Nanobody variants against a Rhizobiaceae type II toxin-antitoxin system RelE/ParE family toxin

Target toxin: MQIYKTKIFARFVRRENVSDANLVEATYRANQGLIDADLGGGLIKQRVARPGQGRSGGYRTILLFRAGDIAIFLAGFAKSERENITDDDLEDLKTIAKQWLTDPKRIEKDLAAGILNEVQNDNED

Starting nanobody (VHH): QVQLQESGGGLVQPGGSLRLSCAASGFTLNILGMGWVRQAPGEGREWVSAIDPEDGTTYYADSVKGRFTIARDNVKNTLYLLMDSLKSDDTAVYYCARSLWERLSGDDGIIYWGQGTQVTVSS

Modelled complex:
Amino acid sequence: MQIYKTKIFARFVRRENVSDANLVEATYRANQGLIDADLGGGLIKQRVARPGQGRSGGYRTILLFRAGDIAIFLAGFAKSERENITDDDLEDLKTIAKQWLTDPKRIEKDLAAGILNEVQNDNED
Amino acid sequence: QVQLQESGGGLVQPGGSLRLSCAASGFTLNILGMGWVRQAPGEGREWVSAIDPEDGTTYYADSVKGRFTIARDNVKNTLYLLMDSLKSDDTAVYYCARSLWERLSGDDGIIYWGQGTQVTVSS
């Protein structure tokens, strides 16, 4: 399974000290059908574990997800924040997701341009 | 849908200045950004400028560096393009554009743009 994050999501996880292992764990749960919400258009909400946080919930994230195939992390929000995503923003995210889902060259272009970065999982060196 | 409304175009002599404005909503999501693209008659769209929605870093096409300035007013949800030292090659319809912000710096993956505003640089 291929797991990616956008460059701006990579900045979020650096600030919040969220590891690639935390992202992989969230993707694993999604592969088992355990997701927080289906947003449509291939997008889901998913919690990602907070490092060192005892009883706090995880970060809320939005990602493109297709079980057994691909995950692309787009946005992350701390638990204390409300998701500031409007219906219009969600429709724009669905349009972006469709480009990735329908054109394999789109992912290649975005990787080459540094817009997407790979998430390292236990199965990779 | 986000409504993007460009304004501020017009006819100007070479060496002149214009300020373009784009009224928009949806500035709160840090992965969806705003920028400027332009299209000259009979040509494809060319990216002009973009602004990083998180840290405010500005990016410019080489053809406009040092002459154009992108600015954002978060209170008014308005994006500006301040254009100085205009040249005839700057003649185009200018569009405010929305996408993953990183695509706004020369990628063809723009997902939405406004109606455009005409800029004509002619003596």

The site was mostly helical, with nonpolar target residues such as Ile8, Leu93, Ile96 and Trp100 alongside basic Lys7, Arg11 and Lys109 and acidic Asp89 and Asp92. Residues are numbered sequentially along each chain, not by an antibody scheme. All structures and binding outcomes were computed, and none was measured. Each candidate was made from the template, meaning the best design so far, and every mutation was in the binder.

Candidate 1. The p.Gly33Leu variant was expected to bind less tightly than the template. Gly33, in CDR1, had no steady target contact, and the leucine variant could not be placed reliably, so the contacts did not explain the loss.

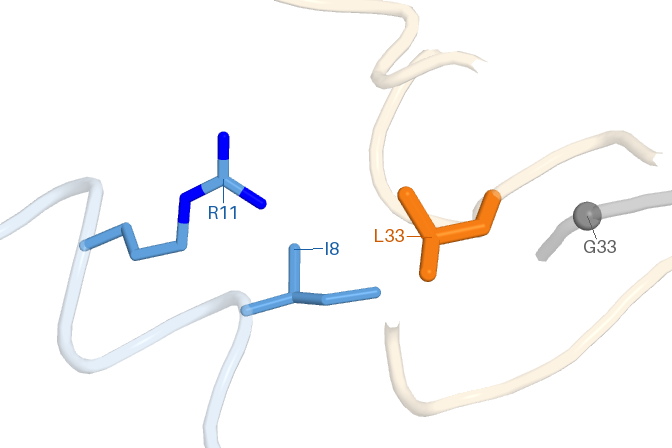
Binder p.Gly33Leu near target Ile8 and Arg11, with the old residue gray, the new one orange and the target's residues blue. Each close-up shows one of several predicted models, with close polar atoms joined by dashes; the text counts only contacts that most of the models share.

Candidate 2. Predicted consequence of p.Leu32Arg: greatly weakened binding. Leu32 in CDR1 had rested against target Asp92 and Leu93, and the variant gave no dependable pose. Arginine might have paired with the aspartate, but losing a compact nonpolar side chain apparently mattered more.

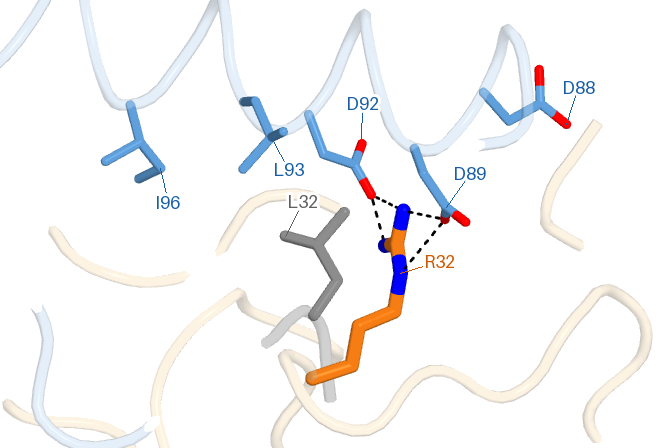
Binder p.Leu32Arg with target Asp89, Asp92, Leu93 and Ile96.

Candidate 3. The p.Leu100Met variant was predicted to lose affinity. Leu100 in CDR3 had packed against target Ile96 and Trp100, whereas the variant's placement was uncertain. Methionine is also nonpolar, which suggested that leucine's branched shape counted here.

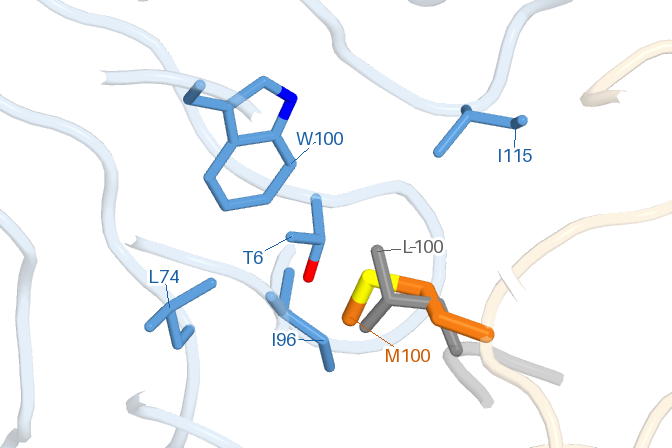
Binder p.Leu100Met with target Ile96, Trp100 and Ile115.

Candidate 4. Together, p.Leu100Ile, p.Trp101Tyr and p.Ile111Asp probably impaired binding, by a large computed margin. In the template's CDR3, Leu100 had met target Ile96 and Trp100, Trp101 target Ile8, and Ile111 target Asp92, Thr95 and Ile96. No reliable complex emerged. A new carboxylate near target Asp92 may have been repelled, but no mutation was tested alone.

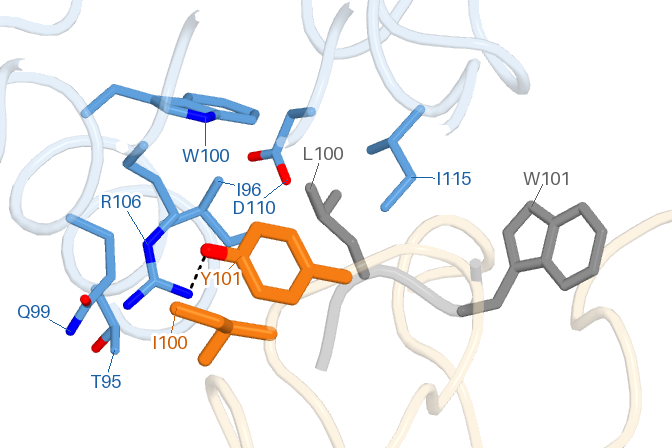
Binder p.Leu100Ile and p.Trp101Tyr with target Ile96, Trp100 and Ile115.

Candidate 5. Within the binder, p.Leu32His and p.Asp52Glu sharply decreased predicted affinity. Leu32 had lain against target Asp92 and Leu93, while Asp52 in CDR2 had formed a salt bridge with target Arg11. The new contacts could not be determined; either histidine's polarity or glutamate's extra length could have spoiled the fit.

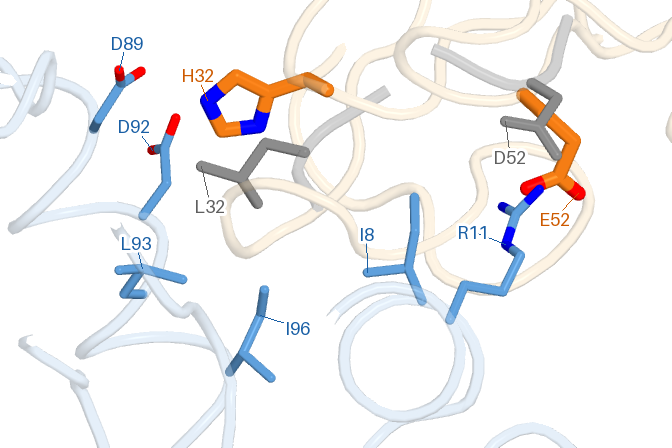
Binder p.Leu32His and p.Asp52Glu, laid onto the template's pose, with target Arg11, Asp92 and Leu93.

Candidate 6. The variant carrying p.Ile31Val, p.Trp101Asp and p.Glu102Tyr was expected to bind more tightly, and became the template. The pose shifted. In CDR1, Val31 kept target Ala75 and Leu93 but exchanged Ile8 and Leu74 for Phe77. In CDR3, where Trp101 had touched target Ile8, Asp101 met target Ile115 and formed a salt bridge with Lys7. Tyr102 lay against target Lys7, Ile8 and Arg11, giving up glutamate's contact with Ile115 and hydrogen bond to the Ile8 backbone. Binder Arg103 lost a hydrogen bond to target Gln99 but escaped the like charge of Arg106. Better charge pairing may have helped, though the gain belonged to all three mutations jointly.

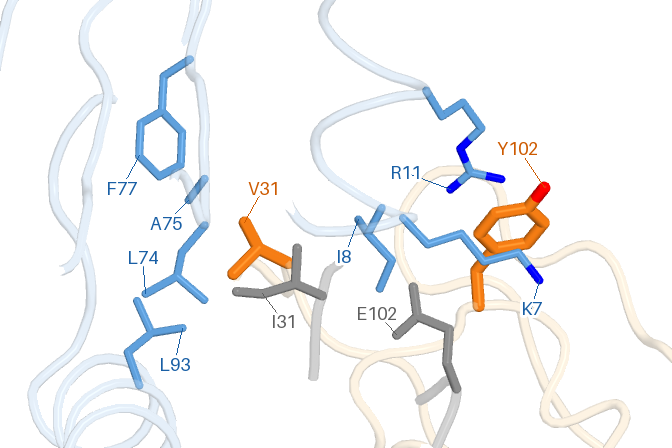
Binder p.Ile31Val and p.Glu102Tyr with target Lys7, Ile8, Arg11, Ala75, Phe77 and Leu93.

Candidate 7. Modelled consequence of p.Leu29Met, p.Val31Leu and p.Asp52Glu: much weaker binding. Leu29 and Val31 in CDR1 had shared target Phe77, and Asp52 had paired with target Arg11. The variant found no convincing pose. All three replacements kept the chemistry but extended the reach, hinting at limited room.

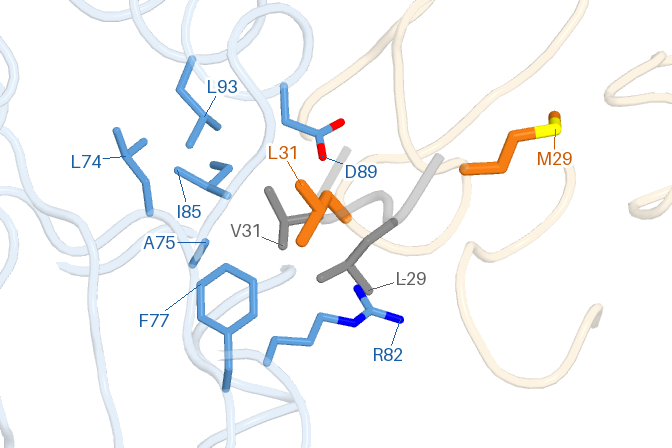
Binder p.Val31Leu and p.Leu29Met with target Ala75, Phe77 and Leu93.

Candidate 8. The p.Gly33Leu variant, made on the current template, was predicted to gain considerable affinity and was carried forward. Gly33 had only grazed target Ile8, whereas leucine packed against it. Binder Gln1 and Thr28 gained hydrogen bonds to target Asp88 and Arg82, respectively. Binder Leu32 moved from target Leu93 to Ile96, and binder Arg98 lost its salt bridge to target Asp89. Since the same mutation had hurt in candidate 1, the intervening pose shift had perhaps brought a nonpolar partner within reach.

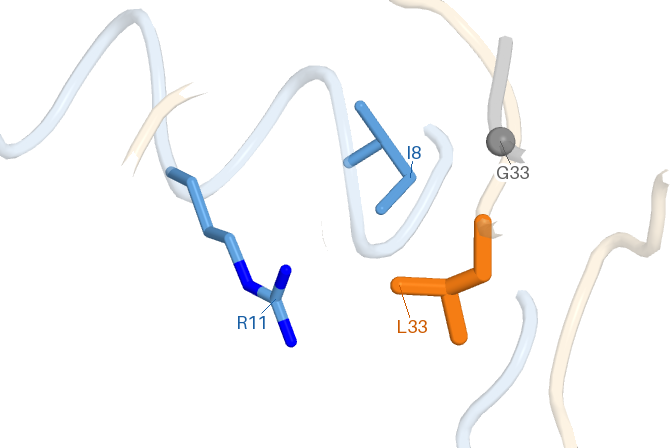
Binder p.Gly33Leu with target Ile8 and Arg11.

Candidate 9. The combination of p.Leu32Asn, p.Ile111Leu and p.Tyr112Leu probably impaired binding, severely so in the prediction. Leu32 had contacted target Ile96, and Ile111 target Gln99. Tyr112 in CDR3 had leaned on target Asp92 and Thr95, hydrogen bonding to the former. The variant's pose was unresolved, but losing a nonpolar contact and the tyrosine hydroxyl were both plausible costs.

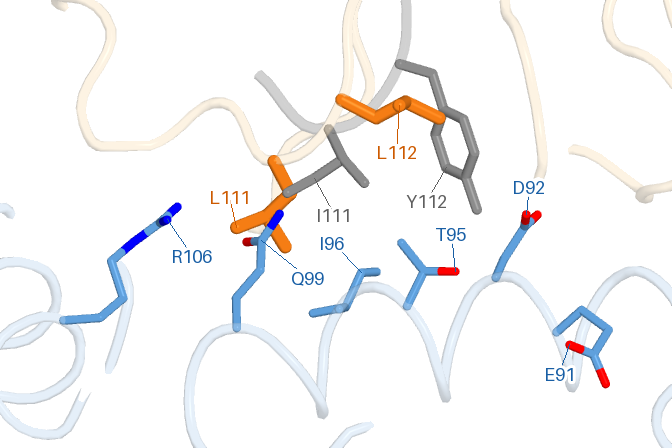
Binder p.Ile111Leu and p.Tyr112Leu with target Asp92, Thr95 and Gln99.

Candidate 10. Within the binder, p.Gly26Leu and p.Leu100Phe greatly decreased computed affinity. Gly26 in CDR1 had skimmed target Asp88 and Asp89, and Leu100 had nestled against target Trp100 and Ile115. No trustworthy pose remained. Leucine may have suited the acidic edge poorly, or the aromatic ring may have been too bulky.

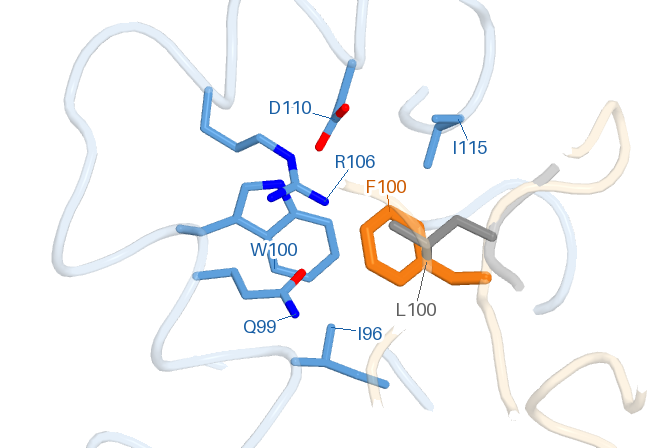
Binder p.Leu100Phe with target Ile96, Trp100 and Ile115.

Candidate 11. The variant with p.Asn30Ser and p.Leu33Val was expected to bind far less tightly. Both CDR1 positions withdrew from target Ile8: Ser30 lost asparagine's faint contact, and Val33 only brushed the residue that leucine had packed against. Hydrogen bonds to target Asp88 and Arg82 also disappeared, although binder Glu54 gained a salt bridge with target Arg11. Valine was possibly too short, but its effect was not isolated.

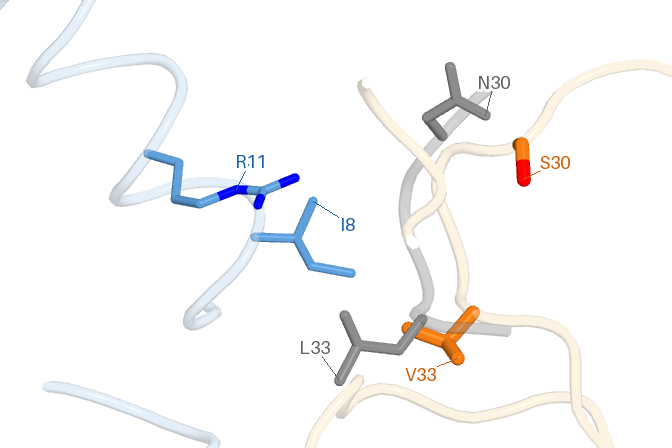
Binder p.Leu33Val and p.Asn30Ser with target Ile8 and Arg11.

Candidate 12. Predicted consequence of p.Leu29Met and p.Asp108Glu: greatly weakened binding. Leu29 had packed against target Arg82 and Asp89. Asp108 in CDR3 had made a salt bridge with target Lys109 and a backbone hydrogen bond to Arg106. Both mutations were conservative, and without a credible pose the loss went unexplained.

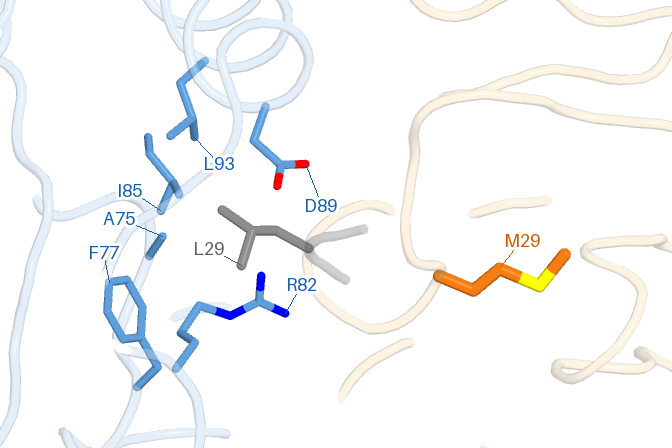
Binder p.Leu29Met, laid onto the template's pose, with target Phe77, Arg82 and Asp89.

Candidate 13. The variant with p.Glu54Gln and p.Asp108Gln was predicted to gain affinity, and became the template. Glu54 in CDR2 had lacked a steady partner, whereas Gln54 packed against target Ile8 and Phe12 and hydrogen bonded to their backbone. Gln108 gave up the salt bridge to target Lys109 but bonded to its backbone and to target Asp110, also touching target Ile115. Unlike a carboxylate, an amide can donate hydrogen bonds, which may have helped at either position.

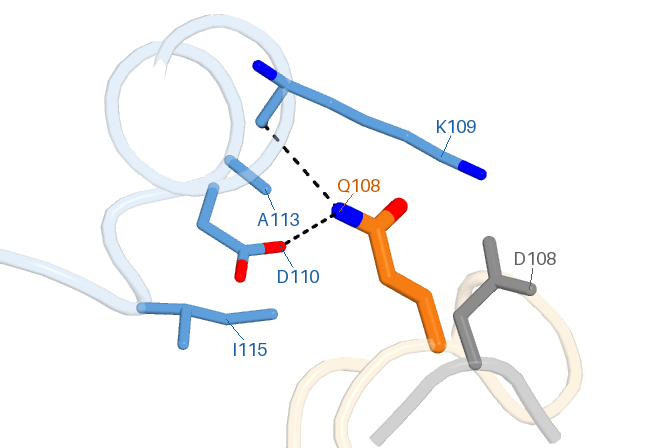
Binder p.Asp108Gln with target Lys109, Asp110, Ala113 and Ile115.

Candidate 14. Combining p.Leu100Arg, p.Asp101Tyr and p.Arg103Tyr probably impaired binding, and the modelled loss was large. In CDR3, Leu100 had contacted target Trp100 and Ile115, and Asp101 target Lys7 and Ile115. The variant could not be positioned with confidence. Replacing Arg103 removed a like charge near target Lys7, but arginine in the nonpolar patch may have outweighed any relief.

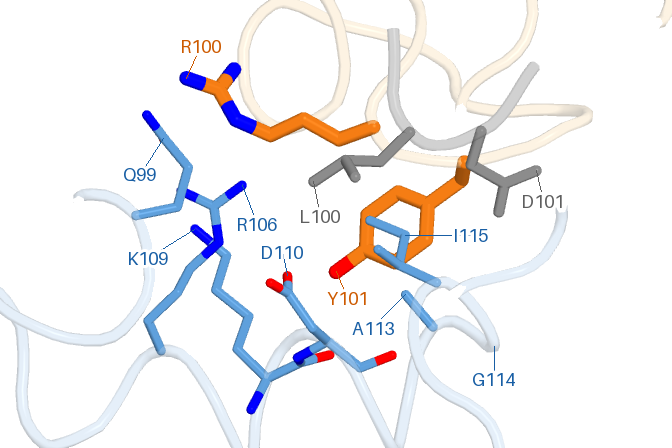
Binder p.Leu100Arg and p.Asp101Tyr, laid onto the template's pose, with target Arg106, Asp110 and Ile115.

Candidate 15. Within the binder, p.Phe27Tyr and p.Leu100Ile steeply decreased predicted affinity. Phe27 in CDR1 had made only glancing contact with target Asp89 and Asp92, while Leu100 had sat against target Trp100 and Ile115. The new pose was uncertain. Branching nearer the backbone might have disturbed that packing, though the tyrosine could also have contributed.

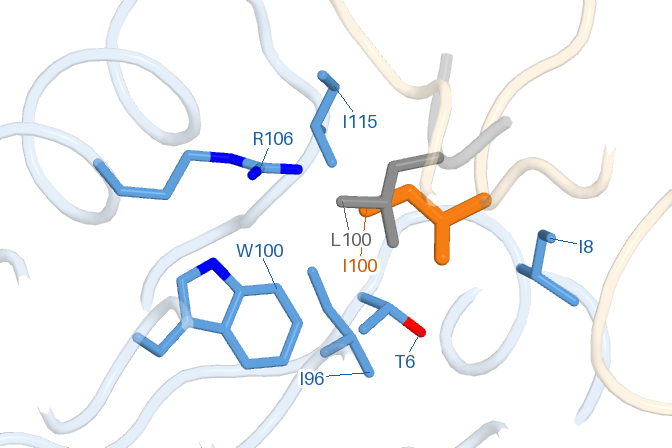
Binder p.Leu100Ile with target Ile96, Trp100 and Ile115.

Candidate 16. The variant with p.Leu29Glu and p.Arg103Tyr was expected to bind much less tightly. Leu29 had engaged target Arg82 and Asp89, but Glu29 scarcely reached the aspartate, and binder Thr28 lost its hydrogen bond to the arginine. Tyr103 removed the like charge near target Lys7 yet hardly touched it. Lost packing and repulsion between the two acids were plausible causes.

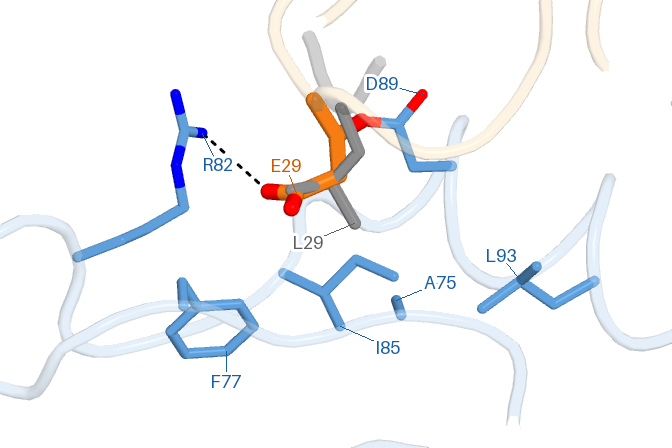
Binder p.Leu29Glu with target Phe77, Arg82 and Asp89.

Candidate 17. Computed consequence of p.Val31Ile and p.Gln108Ser: far weaker binding. Val31 had fitted against target Ala75 and Leu93, whereas the larger isoleucine only grazed them and target Ile8. Ser108 kept the hydrogen bond to target Asp110 but lost Lys109 and Ile115, presumably for lack of reach. New contacts from binder Leu100 and Ile111 to target Ile96 did not compensate.

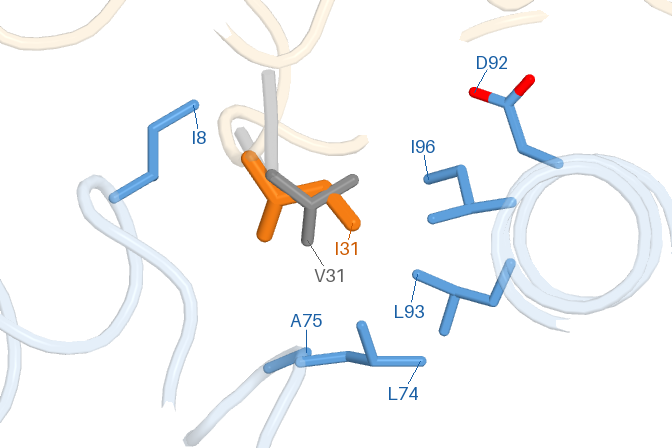
Binder p.Val31Ile with target Ile8, Ala75 and Leu93.

The best design was candidate 13, predicted to bind far better than the start. It carried p.Ile31Val, p.Gly33Leu, p.Glu54Gln, p.Trp101Asp, p.Glu102Tyr and p.Asp108Gln, and its interface was modelled with confidence.

Final nanobody: QVQLQESGGGLVQPGGSLRLSCAASGFTLNVLLMGWVRQAPGEGREWVSAIDPQDGTTYYADSVKGRFTIARDNVKNTLYLLMDSLKSDDTAVYYCARSLDYRLSGDQGIIYWGQGTQVTVSS

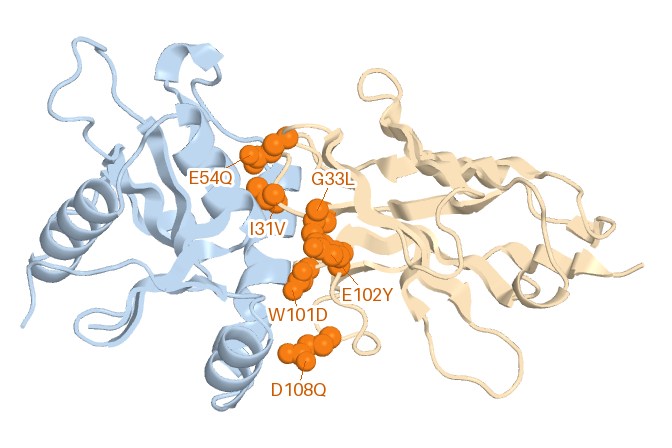
The whole final complex, with the target pale blue, the binder pale orange and side chains that differ from the start as orange spheres.

Against this target, the predictions favored aliphatic binder side chains of particular shapes: Leu29 against target Arg82 and Asp89, Val31 against target Ala75 and Leu93, Leu32 against target Ile96, Leu33 against target Ile8, and Leu100 against target Trp100 and Ile115. Only Leu33 gave a gain as a single mutation, and only after positions 31, 101 and 102 had changed.

Around that core, the favored design paired binder Asp52 and Asp55 with target Arg11, binder Asp101 with target Lys7, and binder Arg98 and Tyr112 with target Asp92. Glutamines at binder positions 54 and 108 reached the target's backbone.

The predictions argued against arginine at binder position 32 and methionine at 100, and every other candidate that replaced either leucine also fell behind. On the less direct evidence of combined mutations, they also disfavored replacing Leu29, enlarging Val31, lengthening Asp52, or shortening Leu33 or Gln108.